# Changing a minibinder against EpsIG

The target is EpsIG, a putative glycosyltransferase from Bacteroidales.

Target sequence: MIFSGFGNAPAHMSFDRMAEAVDEFAKISEEEVLVQTGHTQYQFKYARTVKFMEHEELLETIKKASLVILQGGWGTIAESVDLGKKVISIPRRVGQECNHPQEEVVRHLEKMGCLIGCYDEKQLPMMVEKSRTFIPKQLPKGSAKKLLTEFFDSL

Starting binder sequence: SVYDYNALPNYPKKQMKKVYKYLEKQMDKKGVTTKKARKKAIKRFNKLLRKLRYDKTAYSVLDEMAASQ

Here is the predicted structure of the unmutated complex.
């Protein structure tokens, strides 16, 4: 099955261009598409939907997925790539969709070979096809706790 | 203000304000008291934040700092 996640963005930031693209793909997909909609306002016609998942259930769903299609939020991207999953990410744009640009992080992770960036949602079927031969690289090791501790110790 | 609210992708400005409040508190605690010394410390912190832009662990660590405020 293919999993798609929209994060916890509030209803006024509903990511409808991604939702429509994912649902139109679900119409032609041989695999079932399961969507965690959160507060997304779009009315899905073809994908199977759930509104929310407990975090443990989300991780188990991602583990079972053959492909993960995510909005540009760092948290779920990091968890999915750390599980060795193929990730396609559609970044939100500043404005109605989010308060901060997501594109820079998605482009950086794509350049590192960690995921496939999808910057035009109409290209989603092409990105799914590209994913069939995509082998994701691991994320860089995180060291924020150590570096921040060293900073405050050095004051 | 020398704060850099754009240092981390997707980290909310409201949360970053709390992180800088935590930094100010730590500078007080450590005796970093002159305007020149505080400005230098904040610039060093901003450089560290930019280094952490692509660190998957950064957001949760910063959230812990923000929550203490």
């Amino acid at each position: 099955m293919i999993f798609s996640g929209f994060g916890n963005a509030p209803a006024h930031m509903s990511f409808d261009r991604m939702a429509e693209a994912v649902d139109e793909f679900a119409k032609i997909s041989e695999e079932e598409v399961l969507v965690q909609t959160g507060h997304t306002q779009y009315q899905f016609k073809y994908a199977r939907t759930v509104k929310f998942m407990e975090h443990e259930e989300l991780l188990e769903t991602i583990k079972k997925a053959s492909l993960v299609i995510l909005q540009g939020g760092w948290g779920t991207i990091a968890e999915s790539v750390d599980l060795g999953k193929k990730v396609i990410s559609i970044p939100r744009r500043v404005g109605q969709e989010c308060n901060h640009p997501q594109e820079e992080v998605v482009r950086h992770l794509e350049k590192m070979g960690c995921l496939i960036g999808c910057y035009d949602e109409k290209q989603l079927p092409m990105m799914v096809e590209k994913s069939r031969t995509f082998i994701p690289k691991q994320l860089p090791k995180g060291s924020a706790k150590k570096l921040l501790t060293e900073f405050f110790d050095s004051l | 203000s020398v704060y850099d609210y754009n240092a981390l992708p997707n980290y909310p400005k409201k949360q970053m304000k709390k992180v800088y409040k935590y930094l100010e508190k730590q500078m007080d605690k450590k005796g970093v008291t002159t305007k020149k010394a505080r400005k230098k410390a904040i610039k060093r912190f901003n450089k560290l934040l930019r280094k952490l832009r692509y660190d998957k662990t950064a957001y949760s660590v910063l959230d812990e700092m923000a929550a203490s405020q």

All structures and binding outcomes here are computed rather than measured.

## K13Q and L48P

Binder L48, in helix 2, rests against target L147, L148 and F151, while binder K13 has no steady partner. What happens with K13Q and L48P?

Predicted binding is about the same, and the starting design stays. P48 only grazes target F151, and Q13 brushes target H100. Proline usually strains a helix, and the contacts do not explain this tolerance.

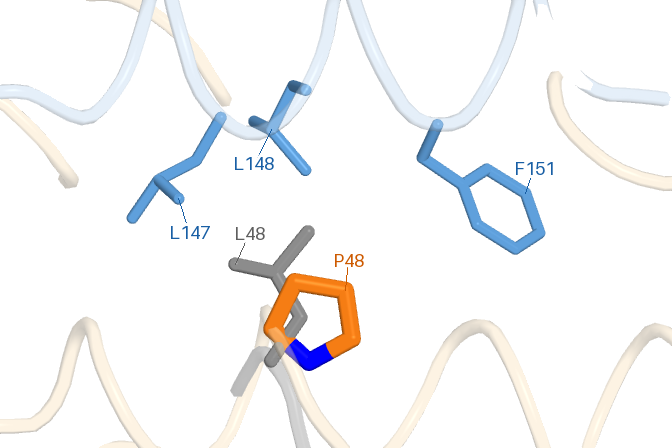
L48P beside target L147, L148 and F151, with the old side chain gray, the new one orange and target residues blue. Only one of the repeated predictions is pictured each time, with dashes for its possible hydrogen bonds; the text goes by what most predictions agree on, which may be fewer bonds.

## F45Y and L52R

Binder F45 meets target L148, F151 and F152, and binder L52 meets target A144 and L148. How do the more polar F45Y and L52R fare?

Computed binding drops steeply, and the mutant cannot be placed reliably on the target. Burying a hydroxyl or a charge in this hydrophobic patch is probably costly, though either change could be responsible.

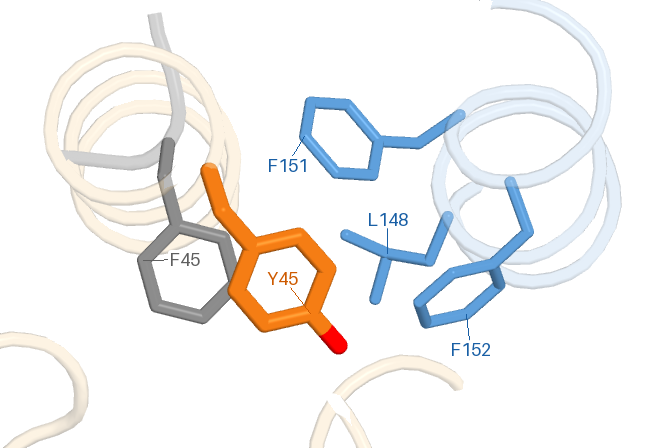
F45Y with target L148, F151 and F152.

## P9Y and Y54T

Binder Y54 hydrogen-bonds to target E104 and touches V105 and H108; P9, in a binder loop, has no steady contact. What do P9Y and Y54T bring?

The mutant is expected to be a stronger binder and becomes the best design so far. Y9 touches target W74 and V105 and hydrogen-bonds to H108, while T54 meets target W74, L109 and M112. The smaller threonine may make room for the loop's new ring.

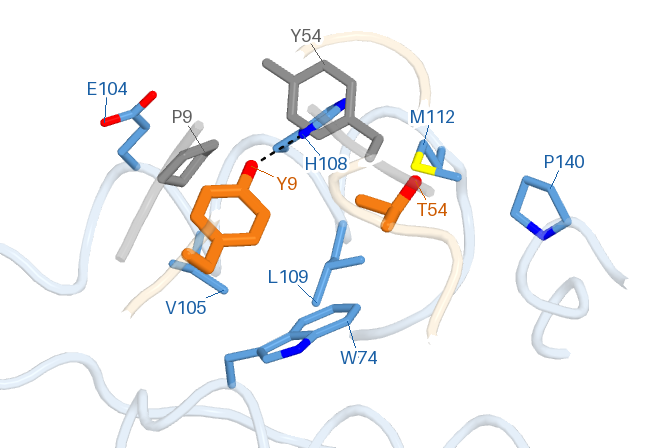
Y54T and P9Y among target W74, V105, H108, L109 and M112.

## L52F and A66I

Binder L52 lies against target A144 and L148, whereas binder A66 has no lasting contact. What does the added bulk of L52F and A66I do?

Predicted binding is weaker. F52 keeps target A144 but trades L148 for L147, and binder I66 finds no partner. The ring may fit less well than leucine.

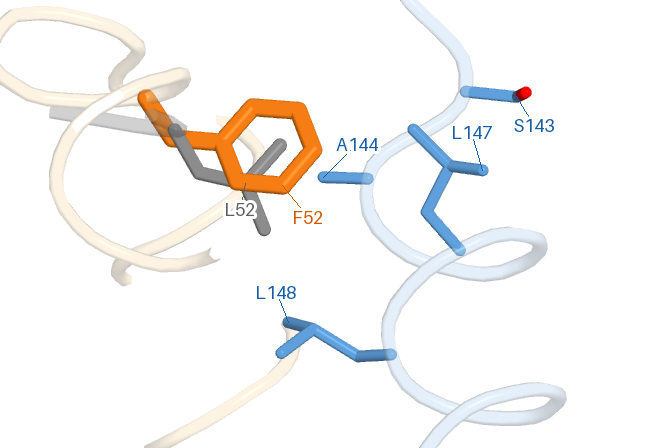
L52F near target A144, L147 and L148.

## A58S and Y59L

In binder helix 3, A58 grazes target A144 and Y59 leans on target W74. What follows from A58S and Y59L?

The pair is predicted to be harmful. S58 still only grazes its neighbor, L59 loses target W74, and binder Y9 loses its hydrogen bond to target H108. Those losses may matter, but so may serine's poorer fit to a helix.

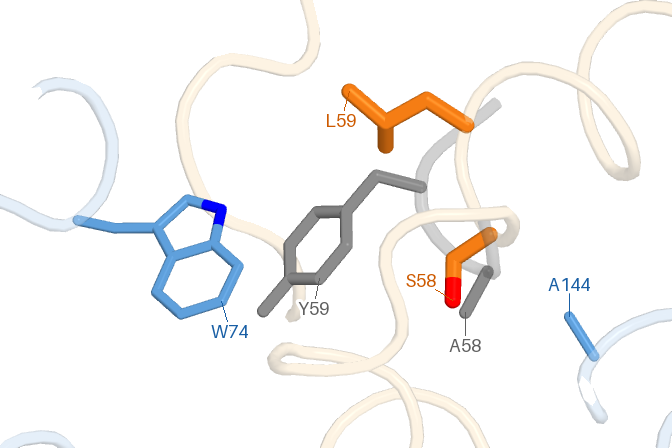
A58S and Y59L with target W74 and A144.

## Y9E and T54Y

Binder Y9 contacts target W74, V105 and H108, and binder T54 contacts target W74, L109 and M112. What if Y9E adds a charge while T54Y restores the original ring?

Computed binding goes down. E9 touches target H100 and hydrogen-bonds to Q102 and the W74 backbone. Binder Y54 returns to target V105 and H108, giving up threonine's partners, which may outweigh the new bonds.

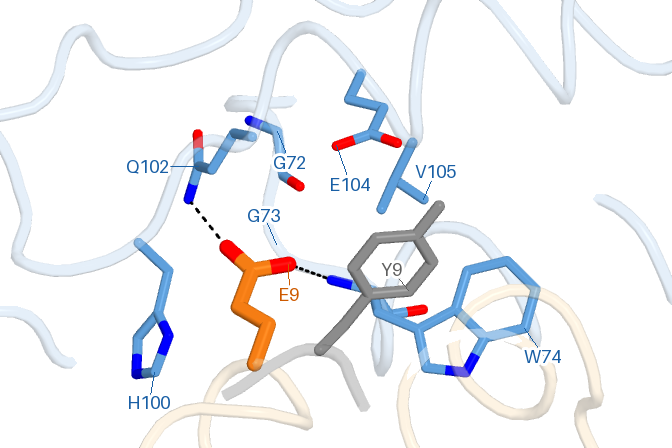
Y9E beside target W74, H100 and Q102.

## T54Y and Y59I

Binder T54 and Y59 both touch target W74, with the threonine also reaching target L109 and M112. How does T54Y fare alongside Y59I?

This mutant is expected to be a weaker binder. Y54 contacts target E104, V105 and H108, while binder I59 has no steady partner. Suspicion falls on T54Y, shared with the previous mutant.

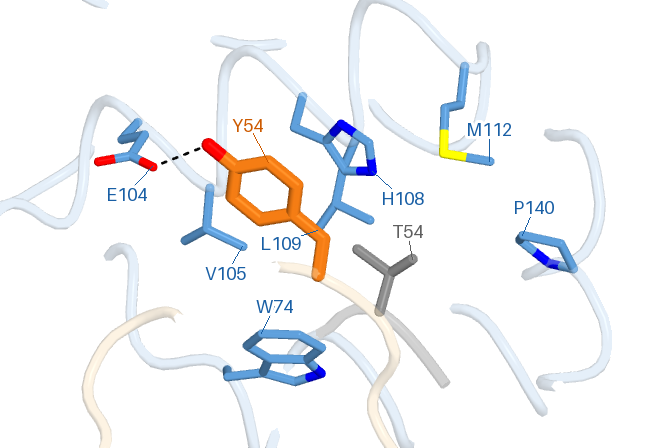
T54Y among target W74, E104, V105 and H108.

## Y9E and Y59I

Binder Y9 engages target W74, V105 and H108, and binder Y59 also touches that tryptophan. What happens when Y9E and Y59I come together, with T54 retained?

Predicted binding is much stronger, making this the best design so far. E9 hydrogen-bonds to target Q102 and the W74 backbone and touches H100, which also bonds to the backbone of binder N6. I59 makes no steady target contact.

Glutamate's carboxylate plausibly anchors the loop, although neither change is tested alone. Each has fared poorly beside T54Y, suggesting that the bulky ring was the obstacle.

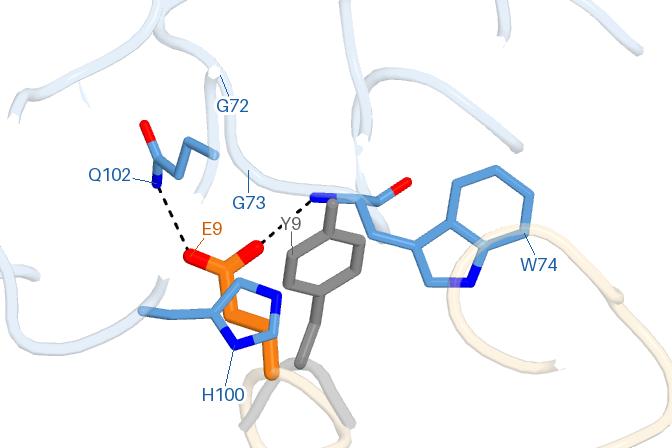
Y9E near target W74, H100 and Q102, with the old binder laid onto the new pose.

## L8Q and Q26I

Binder L8 brushes target H100, and Q26, in binder helix 1, rests on target F152. Which way do L8Q and Q26I move things?

Computed binding falls sharply. Q8 has no steady contact and I26 still meets target F152, but binder F45 loses that ring and binder L62 loses target L148. The hydrophobic packing may be disturbed indirectly.

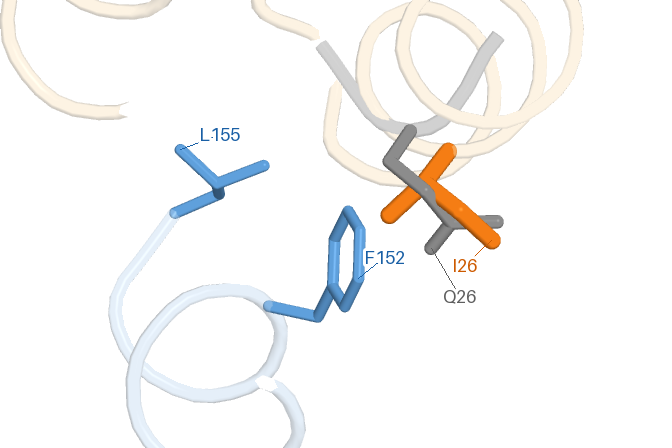
Q26I with target F152 and L155.

## R53Y and M65I

Binder R53 forms a salt bridge with target E104 and touches H100, P101 and V105; binder M65 meets target F152. What comes of R53Y and M65I?

The changes are predicted to be very harmful. Y53 touches target W74 and V105 and hydrogen-bonds to H100, but cannot form the salt bridge. Binder I65 merely skims target L148 and F152. Lost charge and shorter reach are both plausible causes.

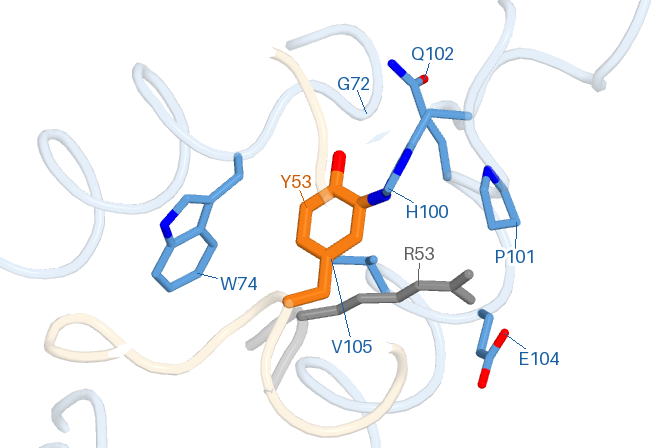
R53Y among target W74, H100, E104 and V105.

## E9D and D55A

Binder E9 hydrogen-bonds to target W74 and Q102, and binder D55 to the backbone of target S143 and A144. What does shortening both, through E9D and D55A, do?

Predicted binding is far weaker. Neither new residue holds a steady contact, the binder shifts, and its R53 loses the salt bridge to target E104. Aspartate probably falls short at position 9, and alanine's side chain cannot accept hydrogen bonds.

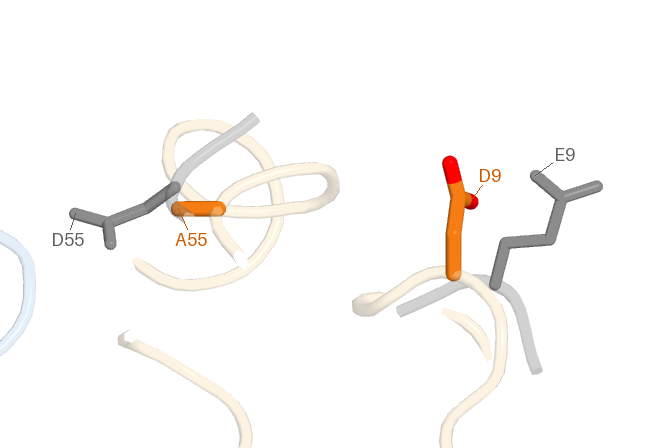
E9D and D55A, with the old binder laid onto the new pose.

## L8F and A41I

Binder L8 only just reaches target H100, as binder A41 does target F151 and L155. How do the larger L8F and A41I compare?

Computed binding goes down. F8 remains marginal, and I41 now presses against target F151 and L155, but binder L23 loses target F151. Isoleucine may simply crowd out an existing contact.

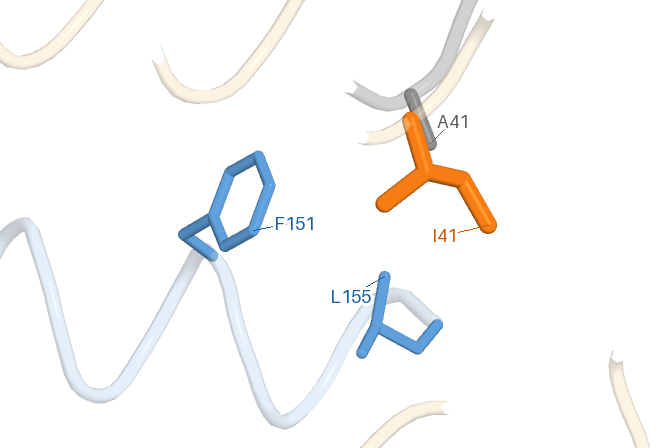
A41I beside target F151 and L155.

## E9Y and T57E

Binder E9 bonds to target W74 and Q102, while binder T57 touches target G142 and bonds to the A144 backbone. What about E9Y with T57E?

A much weaker binder is expected. Y9 lies against target W74 and V105, and E57 against target G142, but both positions lose their hydrogen bonds, as does binder N6. Packing alone seems a poor substitute.

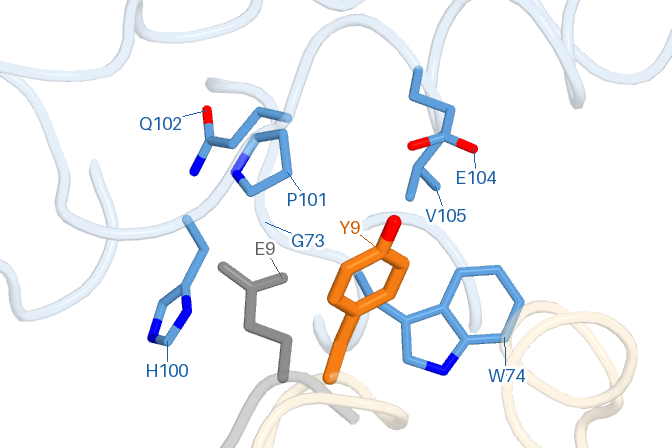
E9Y near target W74, H100, Q102 and V105.

## E9P and T54Y

Binder E9 contacts target W74, H100 and Q102, and binder T54 now sits among target W74, V105, H108 and L109. What if E9P and T54Y restore both starting residues?

Predicted binding weakens greatly. P9 touches only target V105, Y54 regains its bond to target E104, and binder N6 releases target H100. Losing the loop's anchors probably contributes, and binder I59 alone does not preserve the gain.

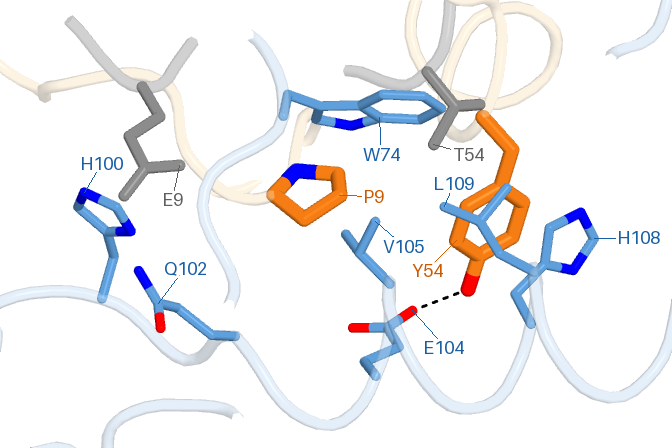
T54Y and E9P with target W74, Q102, E104, V105 and H108.

## N6K and T57E

Binder N6 bonds through its backbone to target H100, and binder T57 contacts target G142 and A144. Where do N6K and T57E lead?

Computed binding goes far down. K6 keeps the backbone bond, and E57 bonds to the backbone of target A144 and K145, so these contacts do not explain the drop. T57E is suspect after appearing in two poor mutants, but is never tested alone.

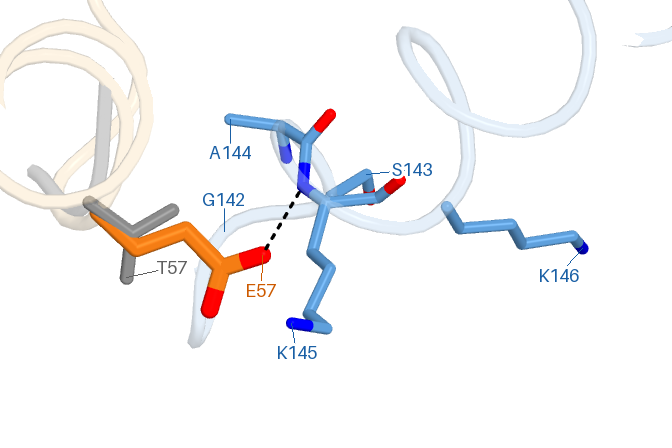
T57E beside target G142, A144 and K145.

## A7R and L62M

Binder A7 lightly touches target H100, and L62, in binder helix 3, meets target L148. What is the effect of A7R and L62M?

The pair is predicted to be very harmful. R7 has no steady partner, M62 keeps target L148, and binder F45 loses target F152. These modest differences leave the size of the drop unexplained.

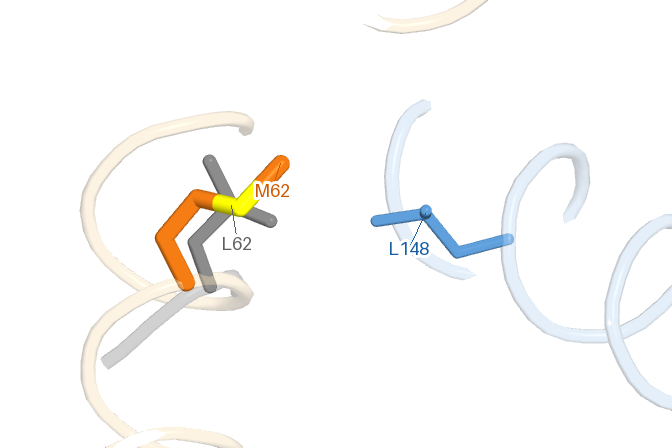
L62M with target L148.

## What EpsIG wants from a binder

The overall best design carries P9E, Y54T and Y59I relative to the start, and its predicted binding is much stronger, with a confidently modelled interface.

Final sequence: SVYDYNALENYPKKQMKKVYKYLEKQMDKKGVTTKKARKKAIKRFNKLLRKLRTDKTAISVLDEMAASQ

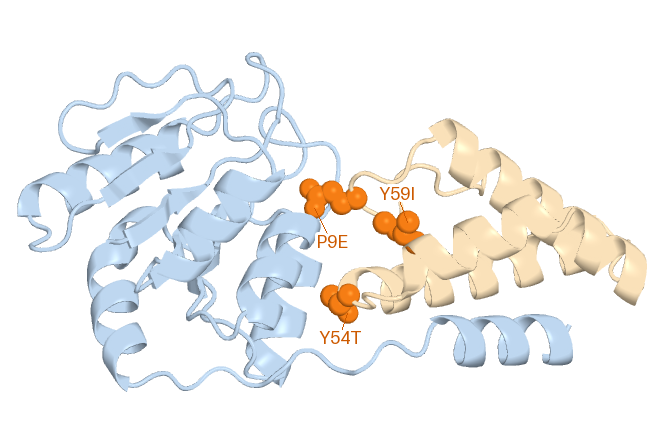
The final complex, with the target pale blue, the binder pale orange and changed side chains as orange spheres.

The predictions favor a hydrophobic face, formed by binder L23, F45, L48, L52, V61, L62 and M65, against the target helix bearing A144, L148, F151 and F152. Mutants adding polarity or bulk around this face fare poorly, although position 48 tolerates proline.

They also favor well-placed polar anchors on the binder: glutamate at 9 for target W74 and Q102, arginine at 53 for target E104, and aspartate at 55 and threonine at 57 for the target backbone around A144. Binder position 54 seems to suit compact threonine, while 59 needs no steady contact.

Because the changes come in pairs, these preferences remain inferences. The predictions argue against shortening the acidic anchors, removing the charge at binder position 53, restoring tyrosine at 54 or placing glutamate at 57.